# Mutating a minibinder against a NodB homology domain

The target was a NodB homology domain-containing protein from Eubacteriales.

Target sequence: MLSILKKKKVHVTFFMTGGWIEQYPDDVKAIAAAGHELGNHSENHKQMSTLSSEECKKELMTPHKKVKKLTGIDMKVFRPPYGDYNDTLITTVRECGYSPIQWDVDTHDVDSNTLLRAI

Starting minibinder: SRLFEEASEIMKEVAKELFGLEDFEEDEAWFEEADDDDDNRFRVLRFSYRDRKTGQRAIARMYAFRDGNEIFLFVELEVQ

Folding the sequences together gives this model.
Amino acid sequence: MLSILKKKKVHVTFFMTGGWIEQYPDDVKAIAAAGHELGNHSENHKQMSTLSSEECKKELMTPHKKVKKLTGIDMKVFRPPYGDYNDTLITTVRECGYSPIQWDVDTHDVDSNTLLRAI
Amino acid sequence: SRLFEEASEIMKEVAKELFGLEDFEEDEAWFEEADDDDDNRFRVLRFSYRDRKTGQRAIARMYAFRDGNEIFLFVELEVQ
């Protein structure tokens, strides 16, 4: 089943919250063992633009440490909950070694949508 | 629409393998499509599922994007 993903040049990234990681640690390991990218989706799925830099760092590094313990992997990509971000969040995640990932999707509008990766 | 069919099939295979979609309670799964007349369009599959062992509901949101001959699949995972 997963071999079809490799044959079709499908690249999969999973952005996981801290709660999901705690509840499904065997799935985290299985995803990593299958060779997919692991990504960070914050600890508590909050609107990160309402948080201080220190709070953002805690929301980022708590799930980071959980995945590191389970798999030995340092996650490097972060997807903000709700796609919500500001300059403080972007600066903070980059200081922690993360690339923030954003796409601007309006699923109800046929004229919308560009896949964006943070530079 | 061939891109959307291929992306939809891949997303369904991933949902089966990782989430046991056919083994969970009836979850609302729906597809939303952008305009399909160009190569840079995308397809979204959003669904929730209930872990039958624990009864806890979780949410998966899958986004498929095409860039040339490659498909990028992003999956957001959280618990309720």

Every structure and effect on binding described here came from computation, not experiment.

## Glutamate 17 to tryptophan, glutamate 78 to tyrosine

Predicted binding was stronger than for the starting design. On the binder's first helix, Glu17 had touched the target's Met1 and Leu2 and hydrogen-bonded to the Leu2 backbone. Tryptophan gave up that bond but reached Ala30, Ile31 and Ala34 as well as Leu2, a greasy patch that probably suited its broad ring. On the binder's fourth strand, Tyr78 still lay against target Thr17 and His45, without glutamate's hydrogen bond to the histidine. Both mutations were kept, making this the parent for the next variant.

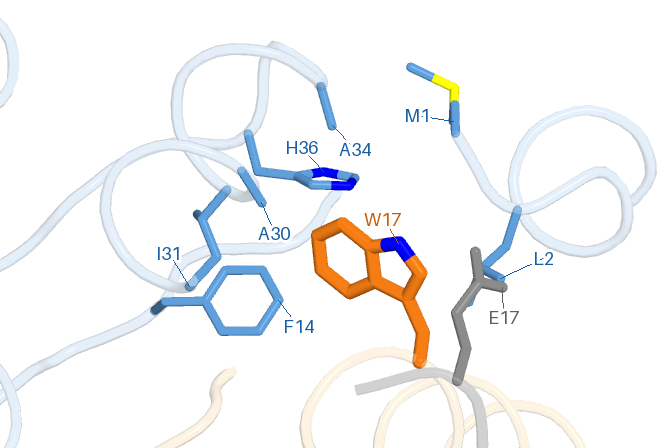
Glutamate 17 to tryptophan near target Leu2, Ala30, Ile31 and Ala34, with the old side chain gray, the new one orange and target residues blue. Only one of the repeated predictions is pictured each time, with dashes for its possible hydrogen bonds; only those that persist from model to model count as bonds in the text.

## Tryptophan 17 to methionine, leucine 73 to phenylalanine

This variant was expected to be a weaker binder. Met17 reached only Leu2 of the target patch. On the fourth strand, Phe73 kept its backbone bonds and added target Val10, but nearby binder Ile71 lost its hold on target Lys9 and Val10. Either the smaller helix residue or crowding along the strand could have been responsible.

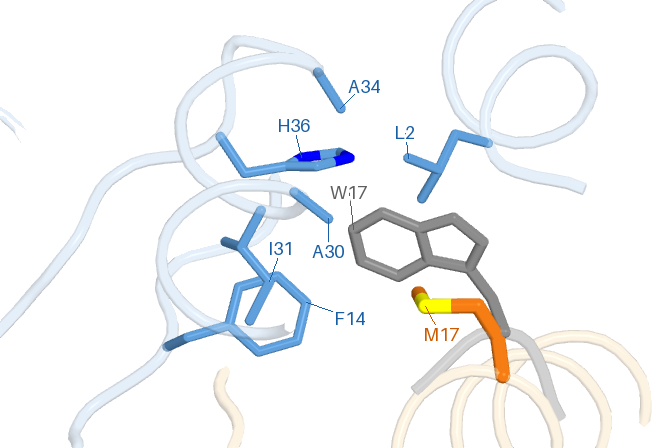
Tryptophan 17 to methionine near target Leu2, Ala30, Ile31 and Ala34.

## Glutamine 56 to methionine, glutamate 76 to arginine

The pair was predicted to destabilize the complex severely. Glu76, on the fourth strand, had formed a salt bridge with target Arg79. Arginine hydrogen-bonded to target His41 but replaced that attraction with a like charge, the likely problem. On the third strand, Met56 rested against target Gln23, which glutamine had only grazed.

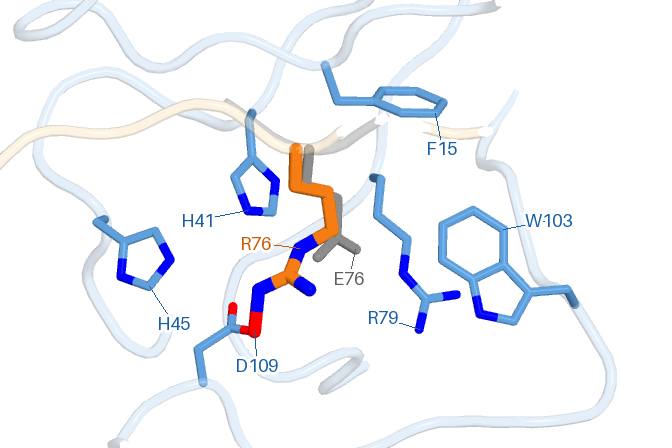
Glutamate 76 to arginine near target His41 and Arg79.

## Phenylalanine 72 to leucine, glutamate 76 to arginine

Predicted binding was again much weaker. Leu72 touched target His11 just as phenylalanine had, while Arg76 forfeited the salt bridge. The binder also shifted, losing the backbone bond from its Ile71 to target Lys9. Two large setbacks sharing Arg76 pointed toward the charge reversal.

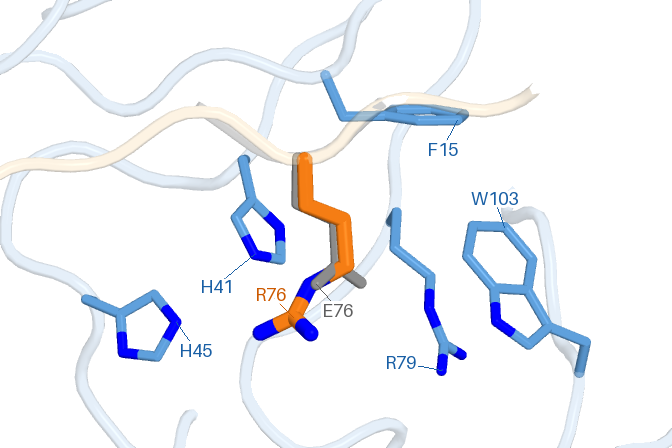
Glutamate 76 to arginine near target His41, Arg79 and Trp103.

## Leucine 73 to proline, tyrosine 78 to leucine

The result was expected to be a far weaker binder. Leu73 had made backbone hydrogen bonds with target His11 and Thr13, helping pair the binder's fourth strand with a target strand. Proline has no amide hydrogen to donate, and both bonds vanished. Leu78 retained tyrosine's partners, so the broken pairing was the more plausible cause.

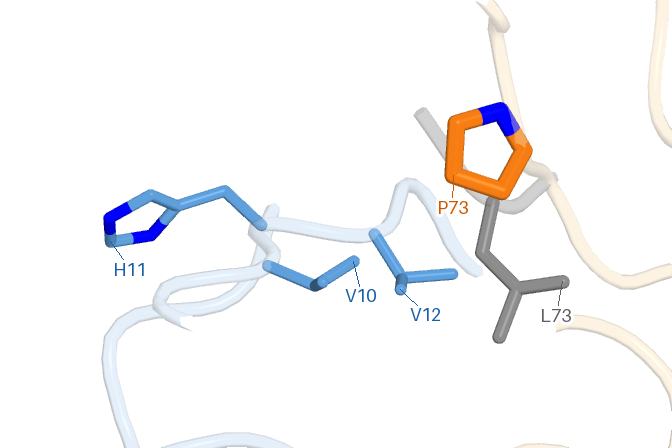
Leucine 73 to proline near target Val10, His11 and Val12.

## Phenylalanine 65 to leucine, valine 79 to glutamine

Predicted binding weakened sharply. On the third strand, Leu65 lost phenylalanine's contact with target Leu116. At the end of the fourth strand, Val79 had sat against target Gly19 and Trp20, whereas polar glutamine merely brushed that surface. Two nonpolar contacts faded together, so their costs could not be separated.

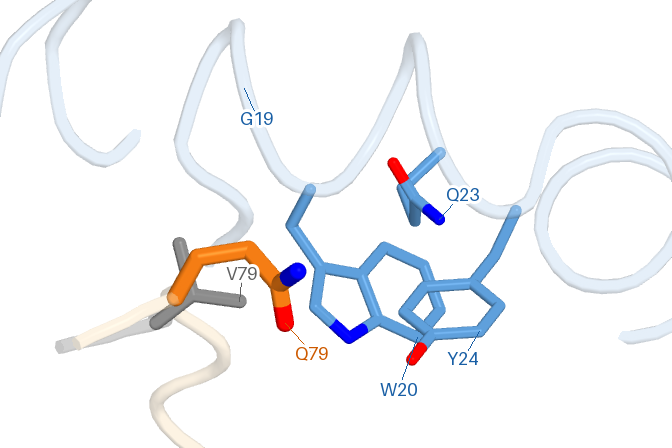
Valine 79 to glutamine near target Gly19, Trp20, Gln23 and Tyr24.

## Valine 44 to leucine, tyrosine 63 to alanine

Predicted binding barely changed, and the parent stayed. On the third strand, Ala63 kept tyrosine's contact with target Trp103 but lost Val105. The longer Leu44, on the second strand, settled against that same valine, perhaps compensating.

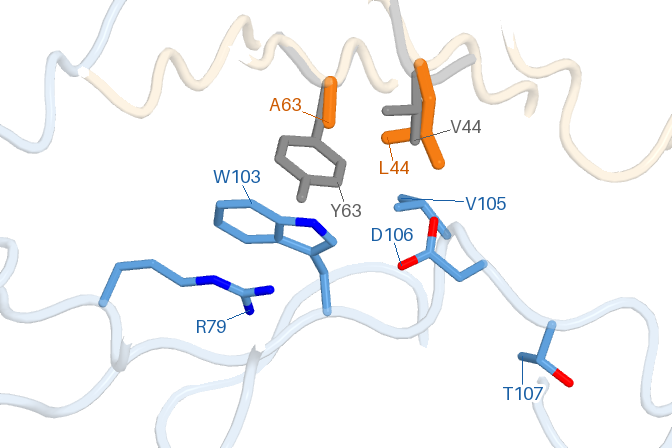
Tyrosine 63 to alanine and valine 44 to leucine near target Trp103 and Val105.

## Glutamate 33 to aspartate, glutamate 76 to leucine

These mutations were predicted to destabilize the complex. Position 33, on the first strand, had little target contact to lose. Leu76 found nonpolar partners in target Phe15 and Trp103, but these apparently could not replace the salt bridge to Arg79. Removing the acid seemed costly even without reversing the charge.

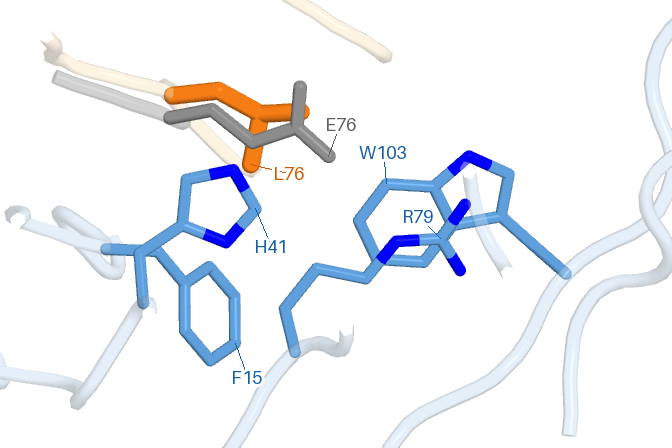
Glutamate 76 to leucine near target Phe15, Arg79 and Trp103.

## Leucine 77 to arginine, tyrosine 78 to histidine

This variant was expected to bind far more weakly. Leu77 had nestled among target Phe14, Met16 and Trp20. Arginine preserved the backbone bonds but kept only Trp20 of those three, and its charge was probably unwelcome in such a hydrophobic pocket. His78 touched the same target residues as tyrosine.

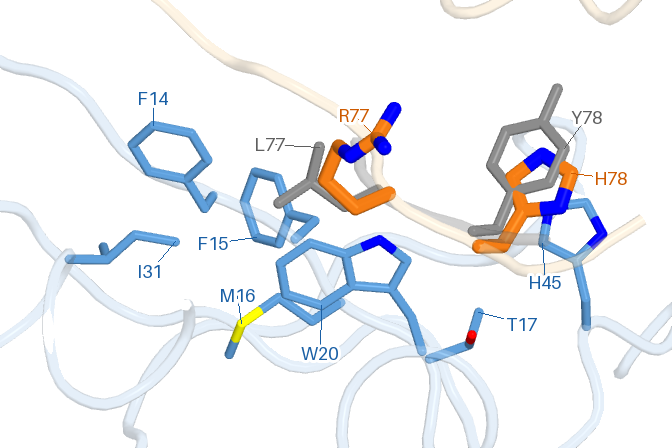
Leucine 77 to arginine and tyrosine 78 to histidine near target Phe14, Met16, Trp20 and His45.

## Leucine 3 to phenylalanine, alanine 58 to isoleucine

Together these were predicted to stabilize the complex. Position 3, on the first helix, made no lasting target contact either way. On the third strand, Ile58 met target Tyr24 as alanine had, perhaps covering more of the ring. The helix also gained contacts with target Ile4 and Asp27, leaving the source of the improvement uncertain. Both mutations entered the parent.

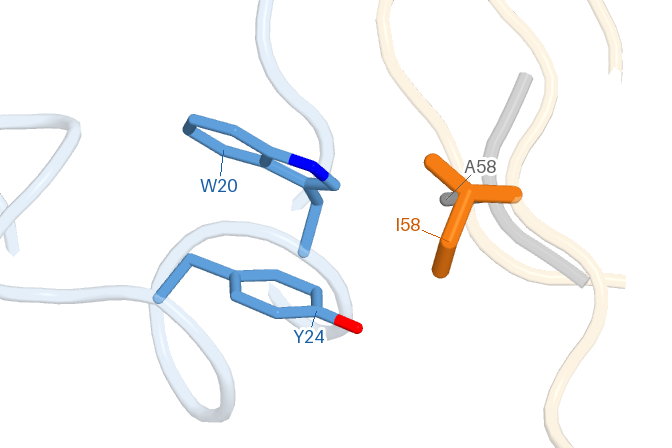
Alanine 58 to isoleucine near target Trp20 and Tyr24.

## Tryptophan 17 to glutamate, tyrosine 78 to phenylalanine

Predicted binding became much weaker. Trp17 had spanned target Leu2, Ala30, Ile31, Ala34 and His36, while glutamate touched only Met1, and other helix contacts with target Ile4 and Lys8 disappeared. Phe78 kept tyrosine's partners. That suggested the tryptophan anchored the helix, although the missing hydroxyl at 78 was not tested alone.

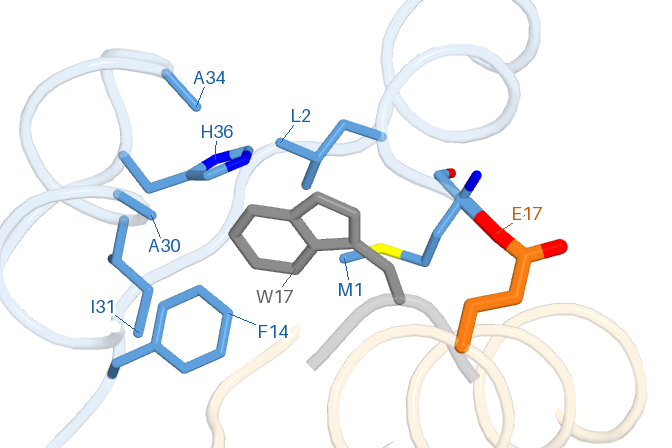
Tryptophan 17 to glutamate near target Met1, Leu2, Ala30, Ile31 and Ala34.

## Aspartate 35 to glycine, phenylalanine 72 to lysine

The complex was predicted to be about as stable as before, so neither mutation was kept. Loop position 35 had no persistent target contact with either residue. Lys72 only skimmed target His11, where phenylalanine had rested, suggesting that this aromatic contact contributed little.

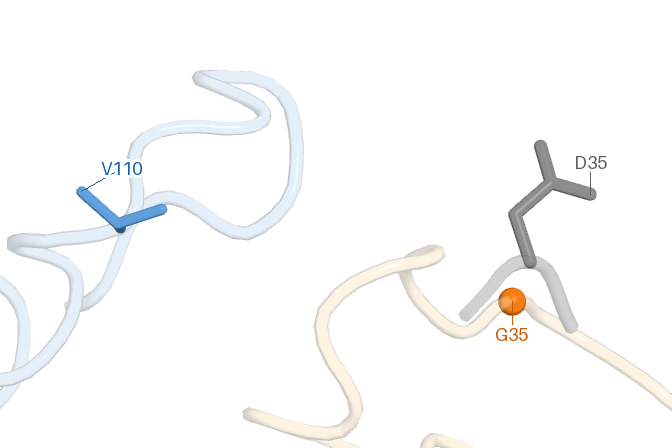
Aspartate 35 to glycine near target Val110.

## Glutamate 13 to glutamine, leucine 77 to methionine

Expected binding held roughly level, and the parent was retained. On the helix, Gln13 still touched target Ile4. Met77 kept the strand pairing and the contacts with target Phe14, Met16 and Trp20. Unlike arginine, a flexible nonpolar side chain seemed to fit this pocket.

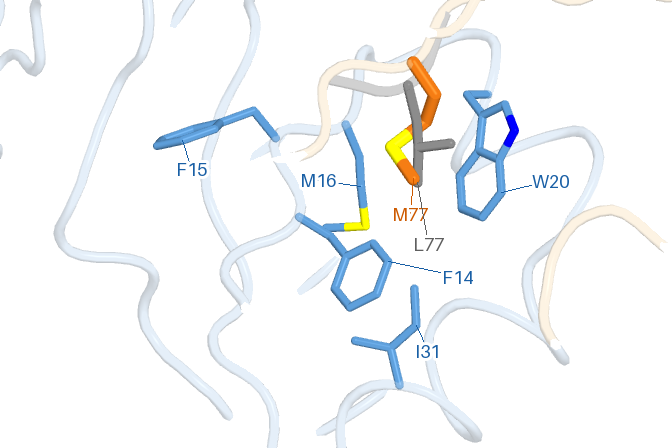
Leucine 77 to methionine near target Phe14, Met16 and Trp20.

## Glutamate 13 to valine, isoleucine 71 to threonine

This combination was expected to be a weaker binder. Val13 touched target Met1 instead of Ile4, and binder Trp17 lost target Leu2. On the fourth strand, Thr71 preserved isoleucine's backbone bonds and its contact with target Val10, though with less nonpolar surface. Either change might explain the decline.

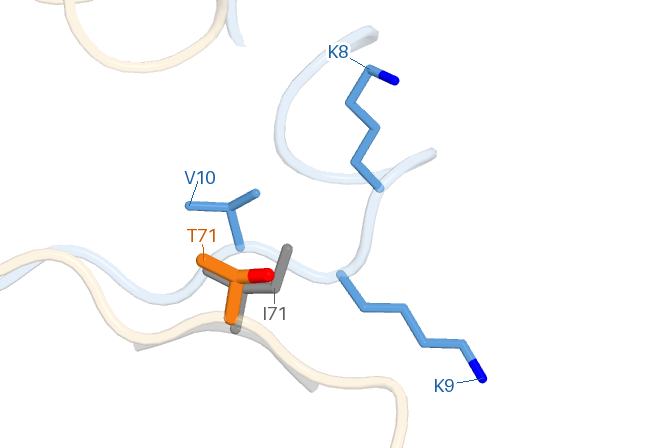
Isoleucine 71 to threonine near target Lys8, Lys9 and Val10.

## Glutamate 9 to phenylalanine, glutamate 13 to aspartate

Predicted binding was essentially unchanged, and neither mutation was adopted. Phe9 met target Ile4 as glutamate had, while Asp13 switched from Ile4 to Met1. The helix also lost contacts with target Leu5 and Lys8, hinting that packing against the target's N-terminus could rearrange at little cost.

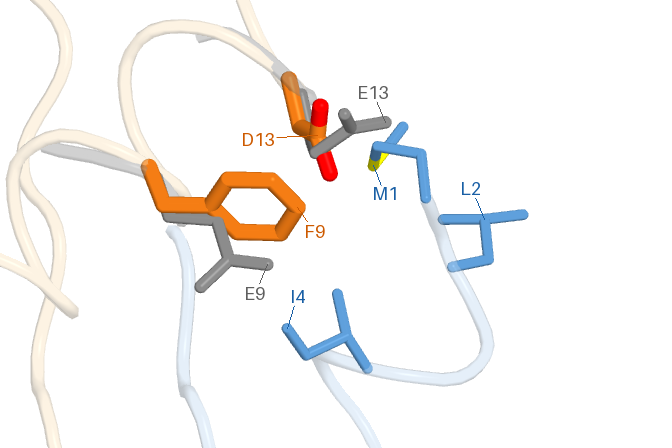
Glutamate 13 to aspartate and glutamate 9 to phenylalanine near target Met1 and Ile4.

## Tryptophan 30 to glutamate, phenylalanine 65 to glutamate

The predicted stability of the complex hardly moved, leaving the parent in place. Position 30, on the first strand, stayed clear of the target. Glu65 lost the contact with target Leu116, while new ones formed elsewhere with Trp20, Gln23 and Tyr24. Phe65 thus looked dispensable, making glutamine 79 the likelier cause of the earlier drop.

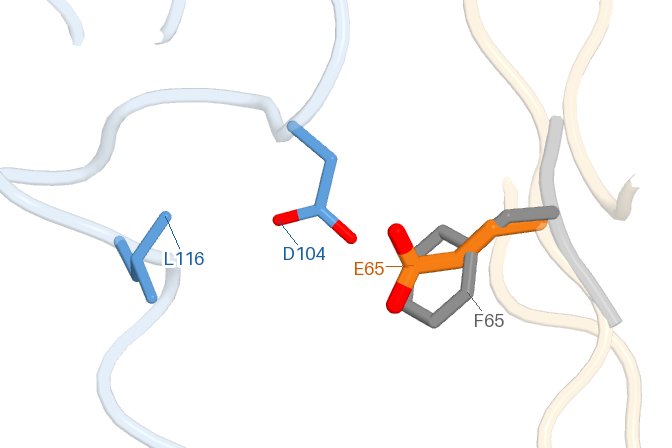
Phenylalanine 65 to glutamate near target Asp104 and Leu116.

## Glutamine 56 to asparagine, leucine 73 to glutamine

Predicted binding was weaker than the parent's. Asn56, like glutamine, scarcely reached target Gln23. Gln73 kept leucine's backbone bonds and its contact with target Val12, so the contacts offered little explanation. Placing a polar amide against that valine may have been unfavorable.

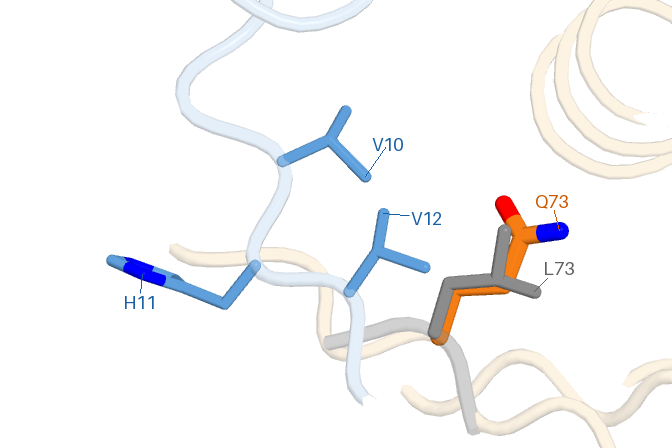
Leucine 73 to glutamine near target Val10, His11 and Val12.

## Aspartate 51 to glutamate, valine 79 to phenylalanine

This variant was expected to be a stronger binder. On the second strand, Glu51 preserved aspartate's hydrogen bond to target Tyr24. Phe79 extended valine's reach from target Gly19 and Trp20 to include Gln23 and Tyr24. A ring among these aromatic residues plausibly helped, though neither mutation was tested alone. Both were kept.

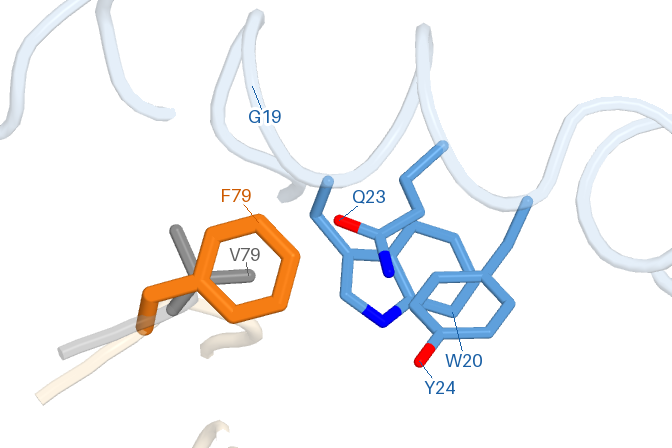
Valine 79 to phenylalanine near target Gly19, Trp20, Gln23 and Tyr24.

## The resulting design

That last variant was the best overall, carrying Phe3, Trp17, Glu51, Ile58, Tyr78 and Phe79. Its interface was modelled with confidence, and predicted binding was far stronger than at the start.

Final minibinder: SRFFEEASEIMKEVAKWLFGLEDFEEDEAWFEEADDDDDNRFRVLRFSYRERKTGQRIIARMYAFRDGNEIFLFVELYFQ

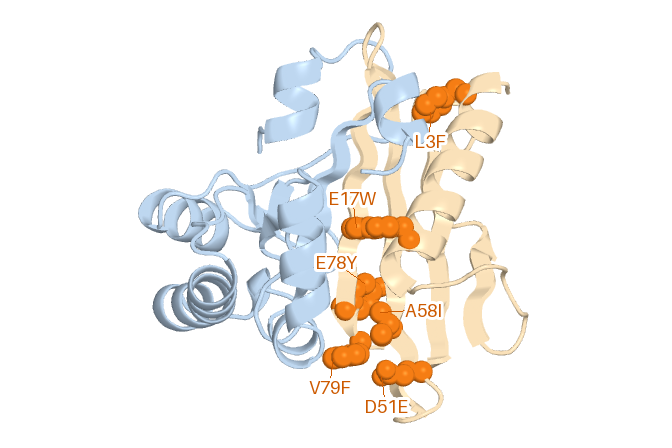
The final complex, with the target pale blue, the binder pale orange and side chains that differ from the start as orange spheres.

## What this target wants from a binder

The predictions favored a strand pairing its backbone with target Lys9 through Thr17, using binder positions 71, 73, 75 and 77. Nonpolar side chains suited it: isoleucine at 71, leucine at 73, and leucine or methionine at 77. Glutamate was favored at 76, opposite target Arg79.

Larger hydrophobic residues featured in each predicted gain, always alongside a second mutation: tryptophan at binder position 17 against the target's Ala30, Ile31 and Ala34, and isoleucine at 58 and phenylalanine at 79 against its Trp20 and Tyr24. Binder positions 9, 30, 35, 63, 65 and 72 appeared more forgiving.

The predictions argued against proline in the paired strand, losing the acid at 76, a positive charge at 77, glutamine at 73 or 79, and shrinking the tryptophan at 17.